# Swapping side chains on a minibinder for a ribonuclease P protein

The starting design is a 94-residue, three-helix minibinder modelled against the protein component of ribonuclease P from Planctomycetia.

Starting design: DDELDEELTKLLKKLFKAFFLYLEESNGDGGDPSDEFYREFAERVLKELKKNRKKLRKKFAKALKSGSSDDLEDFIDDFFDLFEEAYDEVAKRR

Target: MNSGQHQKFSSACRIRDPRDFSRAYDSGFRAGDGYLLIFASLNGTDQTRVGLSVSRKHGGAVQRNRRKRLLREAARRCRPLLPPGLDLVLIPRQREDFTLGDFCRSLPDLARRLARRMSRPANRDGKSPSDS

Here is the predicted structure of the unmutated complex.
């Protein structure tokens, strides 16, 4: 049924309000690896939205546009794997050797880790013994 | 006007905080520069923000009015560019 879908990434799936970007930054929920840093917040809907924050430090506007293109493609491909209801701000690391595959591995892994932490009550048992 | 400036100032403070968190994640924790480096960096950023205030305010208003993801990301990118340039300038003197 959806096998022919090209993992479309419409404007409805992108963050459009500066205050929602700000909320993700201020949330206290972030996760990162060697390729990507993600700030996340709950958006009160069942749709996950993505925003990009990419500097021109690695080759000016041309490289910034290339990184944005790769990140949007990764988000498009990974959309079925992303937890619902999140605003995700994606910030690529300062690397020269990244690929689409790197972002496609990092994005869903980091997003799932964030979703698990955001759903966990802080005081569920207060003194959880065993391990964390 | 004053309302817009207040919203811009609140956002700028949060973006500045977010950039520090980004630096800490990038550097791992143990190899961070001195407190004086961060003081110099913050002073440089504030100087550049004052210098570019009218341009940044215009882009912020455009992003709010248009509701466009591209306009928003363009505005956000300019801030991170400014912060990275300030960071590099202070780091280069070390």
């Amino acid at each position: 049924m959806n096998s022919g879908q090209h993992q479309k990434f419409s404007s409805a799936c992108r963050i459009r309000d500066p205050r929602d970007f700000s909320r993700a930054y201020d949330s206290g929920f972030r996760a990162g690896d060697g390729y990507l840093l993600i700030f996340a917040s709950l958006n009160g809907t069942d749709q996950t939205r993505v925003g990009l924050s990419v500097s021109r430090k690695h080759g000016g506007a041309v490289q910034r546009n290339r990184r944005k293109r790769l990140l949007r493609e990764a988000a498009r491909r990974c959309r079925p794997l992303l937890p619902p209801g999140l605003d995700l701000v994606l910030i690529p690391r300062q690397r020269e050797d990244f690929t689409l595959g790197d972002f496609c591995r990092s994005l869903p892994d980091l997003a799932r880790r964030l979703a698990r932490r955001m759903s966990r009550p802080a005081n569920r048992d207060g003194k959880s013994p065993s391990d964390s | 006007d004053d309302e817009l400036d207040e919203e811009l100032t609140k956002l700028l403070k949060k973006l500045f905080k977010a950039f520090f968190l980004y630096l800490e994640e990038s550097n791992g924790d143990g190899g961070d520069p001195s407190d004086e480096f961060y003081r110099e960096f913050a002073e440089r950023v504030l100087k550049e923000l004052k210098k570019n205030r009218k341009k940044l305010r215009k882009k912020f208003a455009k992003a709010l009015k248009s509701g466009s993801s591209d306009d928003l990301e363009d505005f956000i990118d300019d801030f991170f560019d400014l912060f990275e340039e300030a960071y590099d300038e202070v780091a280069k003197r070390r």

Binder helix 1 lies along target Ser22, Tyr25 and Asp26 and reaches the neighbouring strands, while helix 2 touches target Pro18. Helix 3 sets Leu72 and Ile76 against target Phe21 and presents acidic side chains to the target's arginines and lysines.

All structures and binding outcomes here are computational estimates, and none has been measured. Each variant is compared with the working design, the best so far. Residues belong to the binder unless assigned to the target.

## p.Ser69Lys, p.Ile76Leu and p.Glu84Val

Problem: In the computational model, do these swaps tighten or loosen the complex?

Solution: They greatly loosen the modelled complex. Originally, Ser69 hydrogen-bonds to the backbone of target Ile15, Ile76 rests on target Phe21 and Ser53, and Glu84 hydrogen-bonds to target Ser55 and Gln94. The variant cannot be placed reliably, so its contacts offer no explanation.

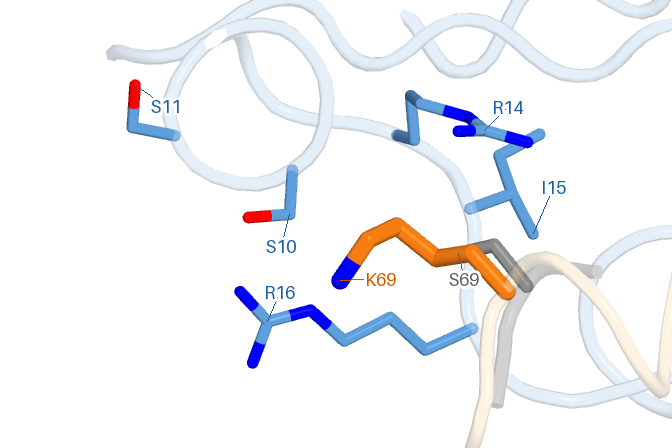
The p.Ser69Lys swap near target Arg14, Ile15 and Arg16, with the old side chain gray, the new one orange and target residues blue. Throughout, dashed lines are the polar contacts of just the one model drawn; the text goes by what most predictions agree on, which may be fewer bonds.

## p.Ala63Gly and p.Ser68Asp

Problem: What would you expect if this pair were applied to the binder?

Solution: Expect roughly unchanged binding. Ala63 and loop residue Ser68 only graze the target around its Arg16, and neither replacement holds a contact, so there is probably little to lose. The starting design stays.

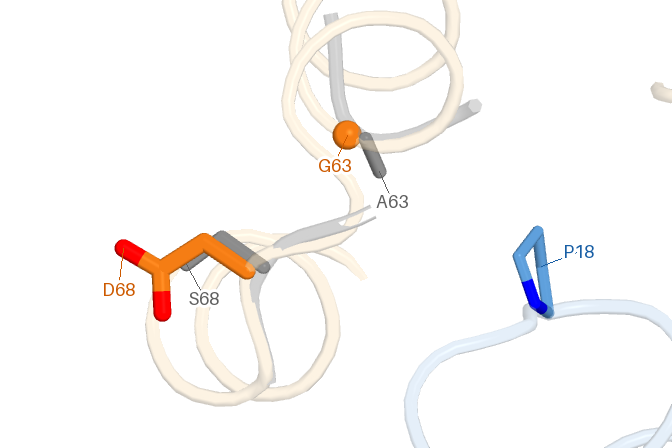
The p.Ala63Gly and p.Ser68Asp swaps with target Pro18.

## p.Glu7Leu, p.Lys17Gln and p.Asp81Gln

Problem: Is binding preserved in this variant?

Solution: Yes, predicted binding is essentially preserved. Gln17 gives up a salt bridge to target Asp26, and Gln81 trades bridges to target Arg56 and Arg64 for a hydrogen bond to the former. Leu7 settles against target Arg19, perhaps compensating. No swap is kept.

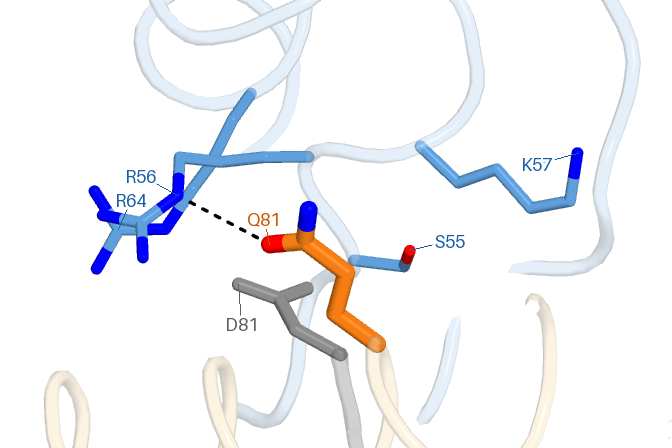
The p.Asp81Gln swap with target Arg56 and Arg64.

## p.Lys14Asp, p.Ser68Tyr and p.Glu84Tyr

Problem: Do these swaps tighten or loosen the modelled complex?

Solution: Neither; it is predicted to hold about as well. Asp14 hydrogen-bonds to target Ser22 but puts a like charge beside target Asp26, formerly a salt-bridge partner. Tyr84 spreads over target Ser55, Lys57 and Gln94, possibly offsetting that repulsion, while Tyr68 finds no lasting partner. The starting design stays.

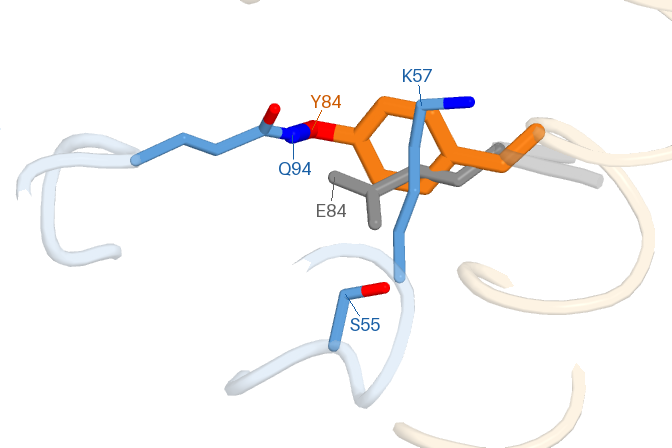
The p.Glu84Tyr swap with target Ser55, Lys57 and Gln94.

## p.Lys14Gln, p.Ser68Asp and p.Glu84Gly

Problem: What would you expect from this combination?

Solution: Expect about the same binding. Gln14 still lies against target Ser22 and Asp26, while Asp68 and Gly84 hold no contacts. Lys14's charge and Glu84's hydrogen bonds therefore seem dispensable. Nothing carries forward.

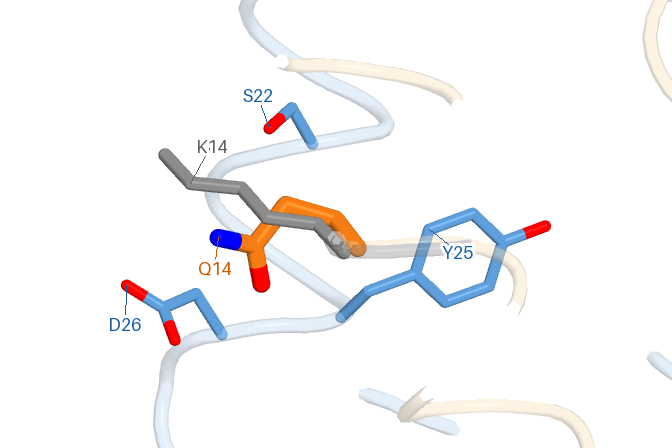
The p.Lys14Gln swap with target Ser22, Tyr25 and Asp26.

## p.Leu11Met and p.Ser26Phe

Problem: Is binding preserved with these helix 1 swaps?

Solution: Yes, it is essentially preserved in the model. Met11 keeps target Ser22 and reaches target Pro18. Phe26 leans on target Gln94, whereas serine only brushed target Arg93. The added contacts bring no clear benefit, and neither swap is kept.

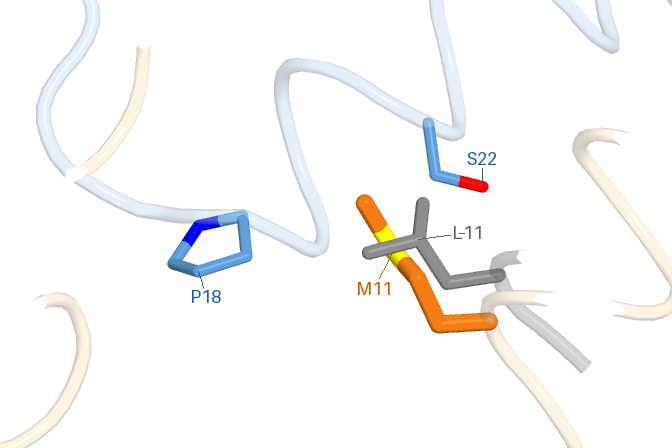
The p.Leu11Met swap with target Pro18 and Ser22.

## p.Leu21Asn, p.Asp70Asn and p.Glu84Asp

Problem: In the model, does this trio tighten or loosen the complex?

Solution: It loosens the modelled complex and is dropped. The swaps remove a hydrophobic side chain from target Arg30 and Phe39, neutralize an acid paired with target Arg14 and Arg72, and shorten Glu84. Since glycine was tolerated at 84, the first two are likelier causes, but no dependable pose is available to check.

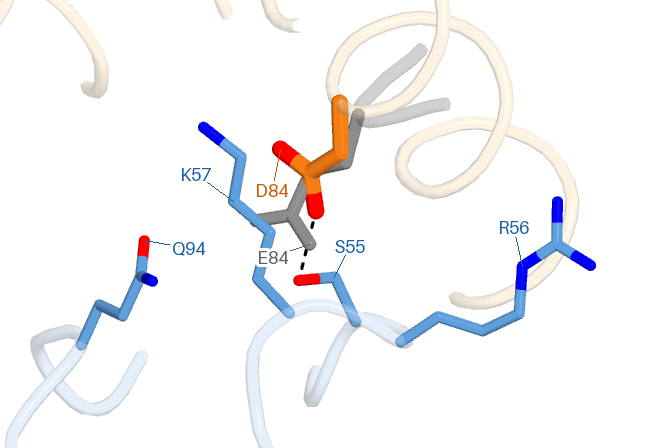
The p.Glu84Asp swap with target Ser55, Lys57 and Gln94.

## p.Lys17Tyr, p.Phe80Arg and p.Asp81Glu

Problem: What would you expect if the binder carried these swaps?

Solution: Expect little change in binding. Phe80's packing against target Tyr25 and Ile91 gives way to hydrogen bonds from Arg80 to target Ser53, perhaps an even trade. Glu81 retains the salt bridge to target Arg56, while Tyr17 loses hold of target Asp26. The starting design stays.

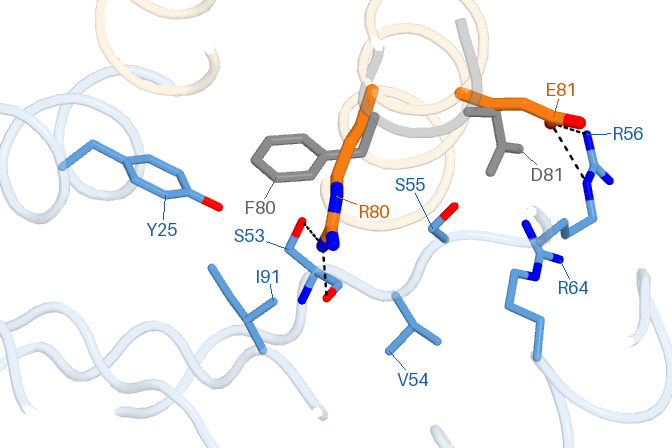
The p.Phe80Arg and p.Asp81Glu swaps with target Tyr25, Ser53, Arg56 and Ile91.

## p.Ile76Lys, p.Asp77Glu and p.Asp81Thr

Problem: Is binding preserved in this helix 3 variant?

Solution: No, predicted binding is sharply reduced, and the variant is dropped. Lysine brings charge where Ile76 meets target Phe21, glutamate lengthens the acid paired with target Lys68, and threonine cannot form salt bridges to target Arg56 and Arg64. Adding positive charge against this basic face is plausibly costly, though no trustworthy pose emerges.

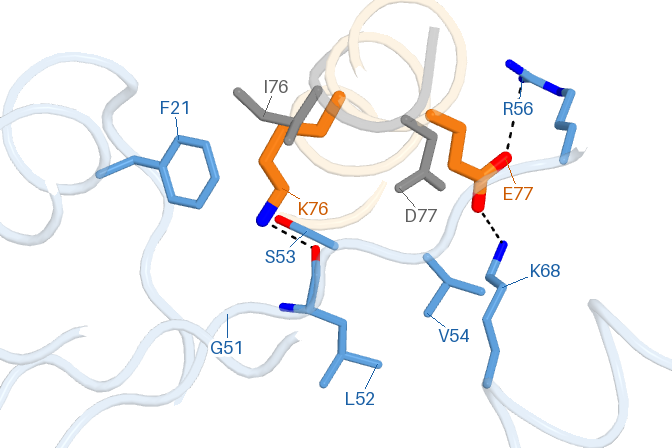
The p.Asp77Glu and p.Ile76Lys swaps with target Phe21, Ser53, Val54 and Lys68.

## p.Leu11Val and p.Leu15Ser

Problem: Does this pair tighten or loosen the modelled complex?

Solution: It greatly tightens the modelled complex and becomes the working design. Val11 touches target Arg19 as well as Ser22, and Ser15 still meets target Tyr25. Elsewhere, Phe75 gains target Pro18 and Phe80 gains target Val54 and Ser55, although Asp77 and Asp81 lose hydrogen bonds to the target backbone. Together, the smaller side chains may let the helices settle more snugly.

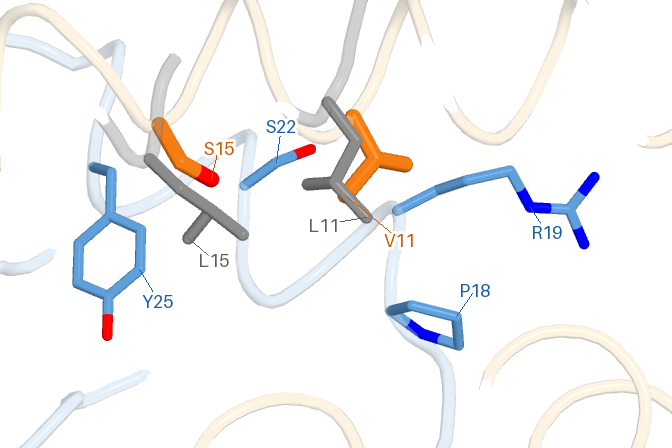
The p.Leu11Val and p.Leu15Ser swaps with target Arg19, Ser22 and Tyr25.

## p.Glu25Leu, p.Ala63Ser and p.Glu84Arg

Problem: What would you expect from adding these to the working design?

Solution: Expect weaker binding, likely. Leu25 touches target Leu37 but forfeits salt bridges to target Arg30 and Arg93. Arg84 loses glutamate's hydrogen bonds and sits against target Lys57. Poorer charge matching probably outweighs Ser63's new contact with target Pro18. The swaps are discarded.

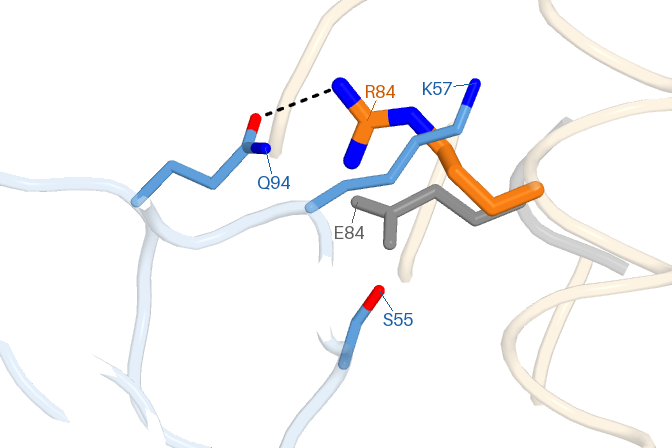
The p.Glu84Arg swap with target Ser55, Lys57 and Gln94.

## p.Lys17Arg, p.Leu64Met and p.Ser69Gly

Problem: Is binding preserved with these replacements?

Solution: It is preserved and improved in the prediction, so all three are kept. Flexible Met64 extends leucine's contact with target Pro18 to target Arg19. Gly69 hydrogen-bonds through its backbone to target Arg14, replacing serine's bond to target Ile15. Position 17 has no stable contact before or after, so the other two swaps seem likelier contributors.

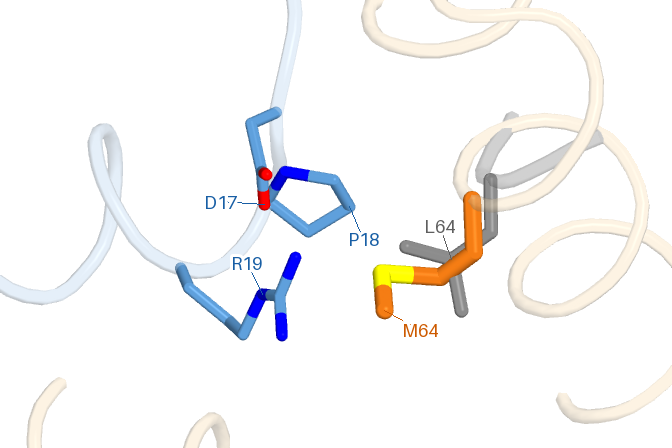
The p.Leu64Met swap with target Asp17, Pro18 and Arg19.

## p.Phe19Tyr, p.Leu72Ala and p.Glu84Tyr

Problem: In the model, do these swaps tighten or loosen the complex?

Solution: They tighten the modelled complex and join the working design. Tyr19 keeps the ring contact with target Tyr25, and its added hydroxyl allows hydrogen bonds to target Tyr25 and Ser53. Ala72 covers less than leucine, retaining target Arg16 and Pro18. Tyr84 lies across target Ser55, Lys57 and Gln94, and Glu7 gains a salt bridge to target Arg19. Tyr84 also appeared in a neutral variant, and no single swap can be credited.

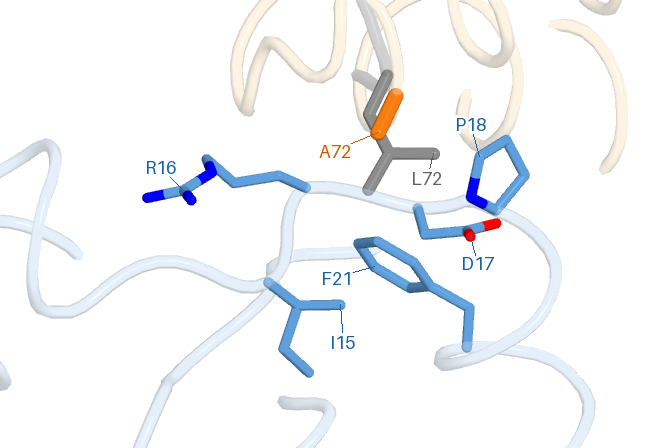
The p.Leu72Ala swap with target Ile15, Arg16, Pro18 and Phe21.

## p.Ala18Gly, p.Asp77Gly and p.Phe80Leu

Problem: What would you expect of this variant?

Solution: Expect weaker binding, probably. Gly18 all but loses target Tyr25 and Phe39, Gly77 surrenders salt bridges to target Arg64 and Lys68, and Leu80 retains only target Ser55. Glycine may also destabilize both helices. The working design stays.

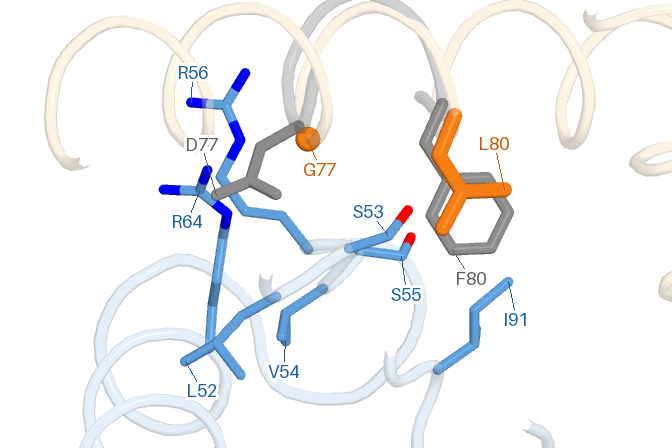
The p.Phe80Leu and p.Asp77Gly swaps with target Val54, Ser55, Arg64 and Ile91.

## p.Glu7Leu, p.Lys14Glu and p.Glu73Gln

Problem: Is binding preserved after these swaps?

Solution: No, predicted binding falls steeply, and none is kept. Gln73 still touches target Phe21 and Leu52 but loses salt bridges to target Arg14, Lys68 and Arg72. Leu7 loses the bridge to target Arg19, and Glu14 brings a like charge near target Asp26. Similar swaps at 7 and 14 were tolerated in the starting design, which points tentatively to Glu73's charge.

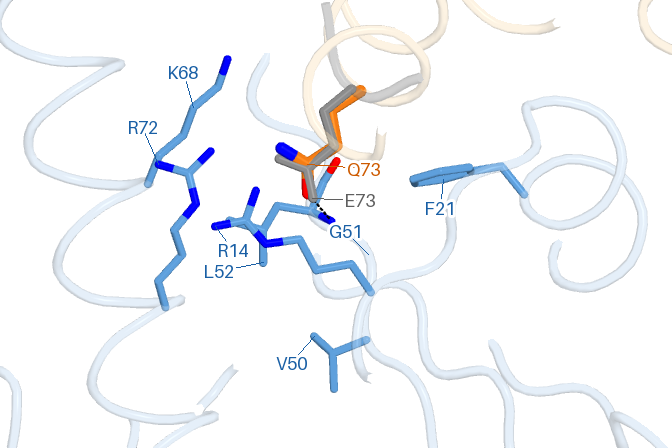
The p.Glu73Gln swap with target Arg14, Phe21, Leu52, Lys68 and Arg72.

## p.Glu7Ile, p.Val11Ala and p.Leu21Met

Problem: Does this set tighten or loosen the modelled complex?

Solution: It loosens the modelled complex severely and is dropped. Ile7 touches target Arg19 without pairing with its charge, Ala11 loses valine's contacts with target Arg19 and Ser22, and Met21 only skims target Arg30. Lys14 and Ser15 also lose packing, suggesting that helix 1 sits less well.

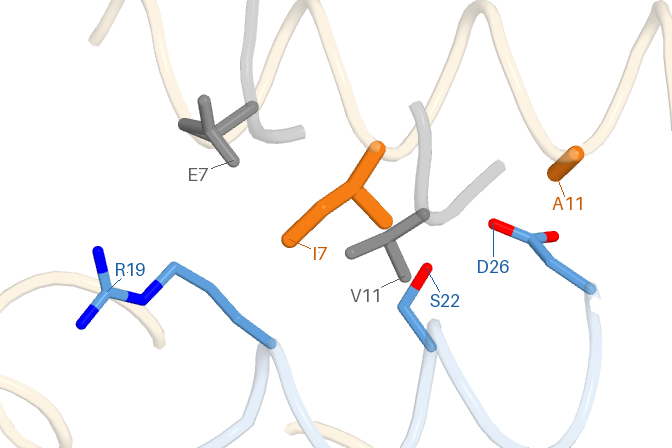
The p.Val11Ala and p.Glu7Ile swaps with target Arg19, Ser22 and Asp26, with the old binder laid onto the new pose.

## p.Ile76Ala, p.Phe80Leu and p.Glu85Asn

Problem: What would you expect from these helix 3 swaps?

Solution: Expect much weaker binding. Ala76 still touches target Phe21 but offers less hydrophobic surface, Leu80 no longer reaches target Ile91, and Asn85 loses the salt bridge to target Lys57. Tyr19's bond to target Ser53 also disappears. Thinner central packing may be responsible. The working design stays.

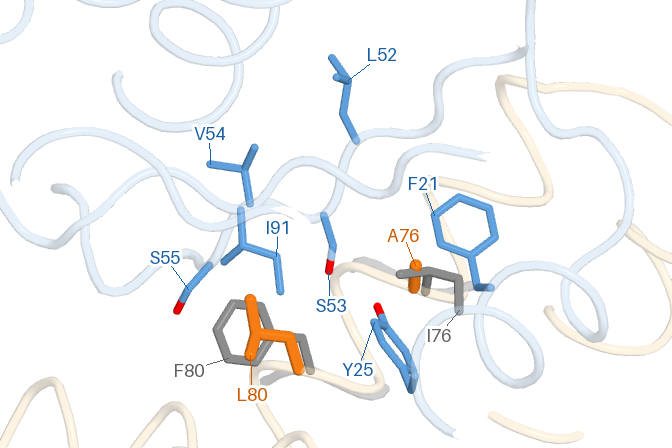
The p.Phe80Leu and p.Ile76Ala swaps with target Phe21, Ser53 and Ile91.

## p.Lys14Ser, p.Leu23Ile and p.Gly67Gln

Problem: Is binding preserved in this combination?

Solution: No, it is greatly reduced in the model, and the swaps are discarded. The binder sits differently, with none of the new residues steadily engaged. Leu23 hardly touched the target, but Lys14 met target Ser22 and Asp26, and Gly67's backbone bonded to target Arg16. The loop may need a conformation that glycine adopts more easily.

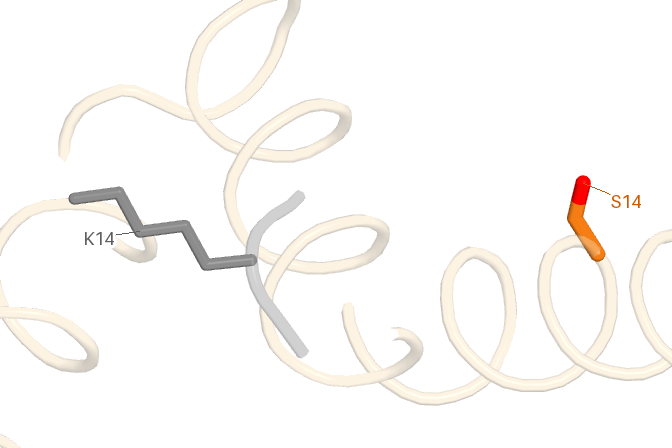
The p.Lys14Ser swap, with the old binder laid onto the new pose and no target residue near enough to draw.

## p.Ser26Glu and p.Phe80Leu

Problem: In the model, does this pair tighten or loosen the complex?

Solution: Neither; predicted binding is about the same, and the pair is not kept. Glu26 adds a salt bridge to target Arg93, while Leu80 keeps target Val54 and Ser55 but loses target Ser53 and Ile91. The effects may cancel, or leucine may cost little, implicating its companion swaps in the earlier losses.

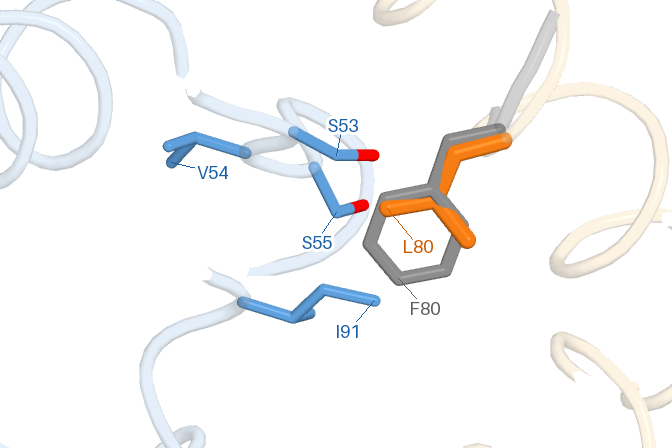
The p.Phe80Leu swap with target Ser53, Val54, Ser55 and Ile91.

## What the predictions favor

The best design combines p.Leu11Val, p.Leu15Ser, p.Lys17Arg, p.Phe19Tyr, p.Leu64Met, p.Ser69Gly, p.Leu72Ala and p.Glu84Tyr. Its interface is confidently modelled, and it is predicted to bind far better than the start.

Final design: DDELDEELTKVLKKSFRAYFLYLEESNGDGGDPSDEFYREFAERVLKELKKNRKKLRKKFAKAMKSGSGDDAEDFIDDFFDLFYEAYDEVAKRR

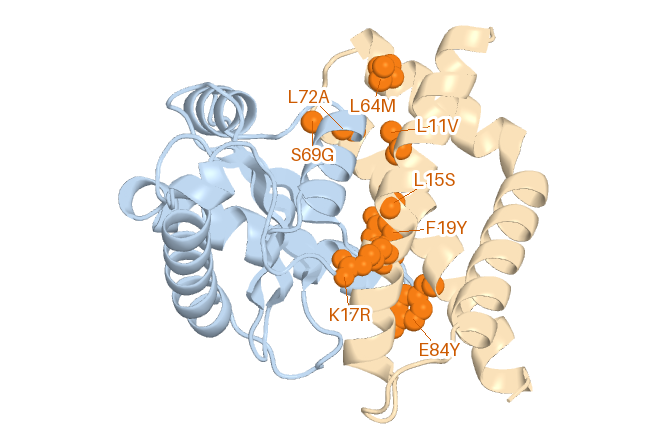
The whole final complex, with the target pale blue, the binder pale orange and side chains that differ from the start as orange spheres.

Because swaps always came in groups, preferences at single positions are inferences. On helix 3, the predictions favor acids facing the target's basic residues, especially Glu73 among target Arg14, Lys68 and Arg72, and Asp77 beside target Arg64 and Lys68. They also favor branched, hydrophobic Ile76 against target Phe21, since every variant replacing it fares far worse. Positions 80 and 84 are more permissive.

On helix 1, they favor compact Val11 and Ser15 together, Ala18 and hydrogen-bonding Tyr19 at target Tyr25, Leu21 at target Arg30, and acidic Glu25 at target Arg93. Along target Arg14 to Arg19, they favor flexible Met64, glycines at 67 and 69, and small Ala72.

The predictions argue against neutralizing the central acids, putting positive charge at 76 or beside target Lys57, trimming positions 11 or 76 to alanine, and replacing the loop's Gly67.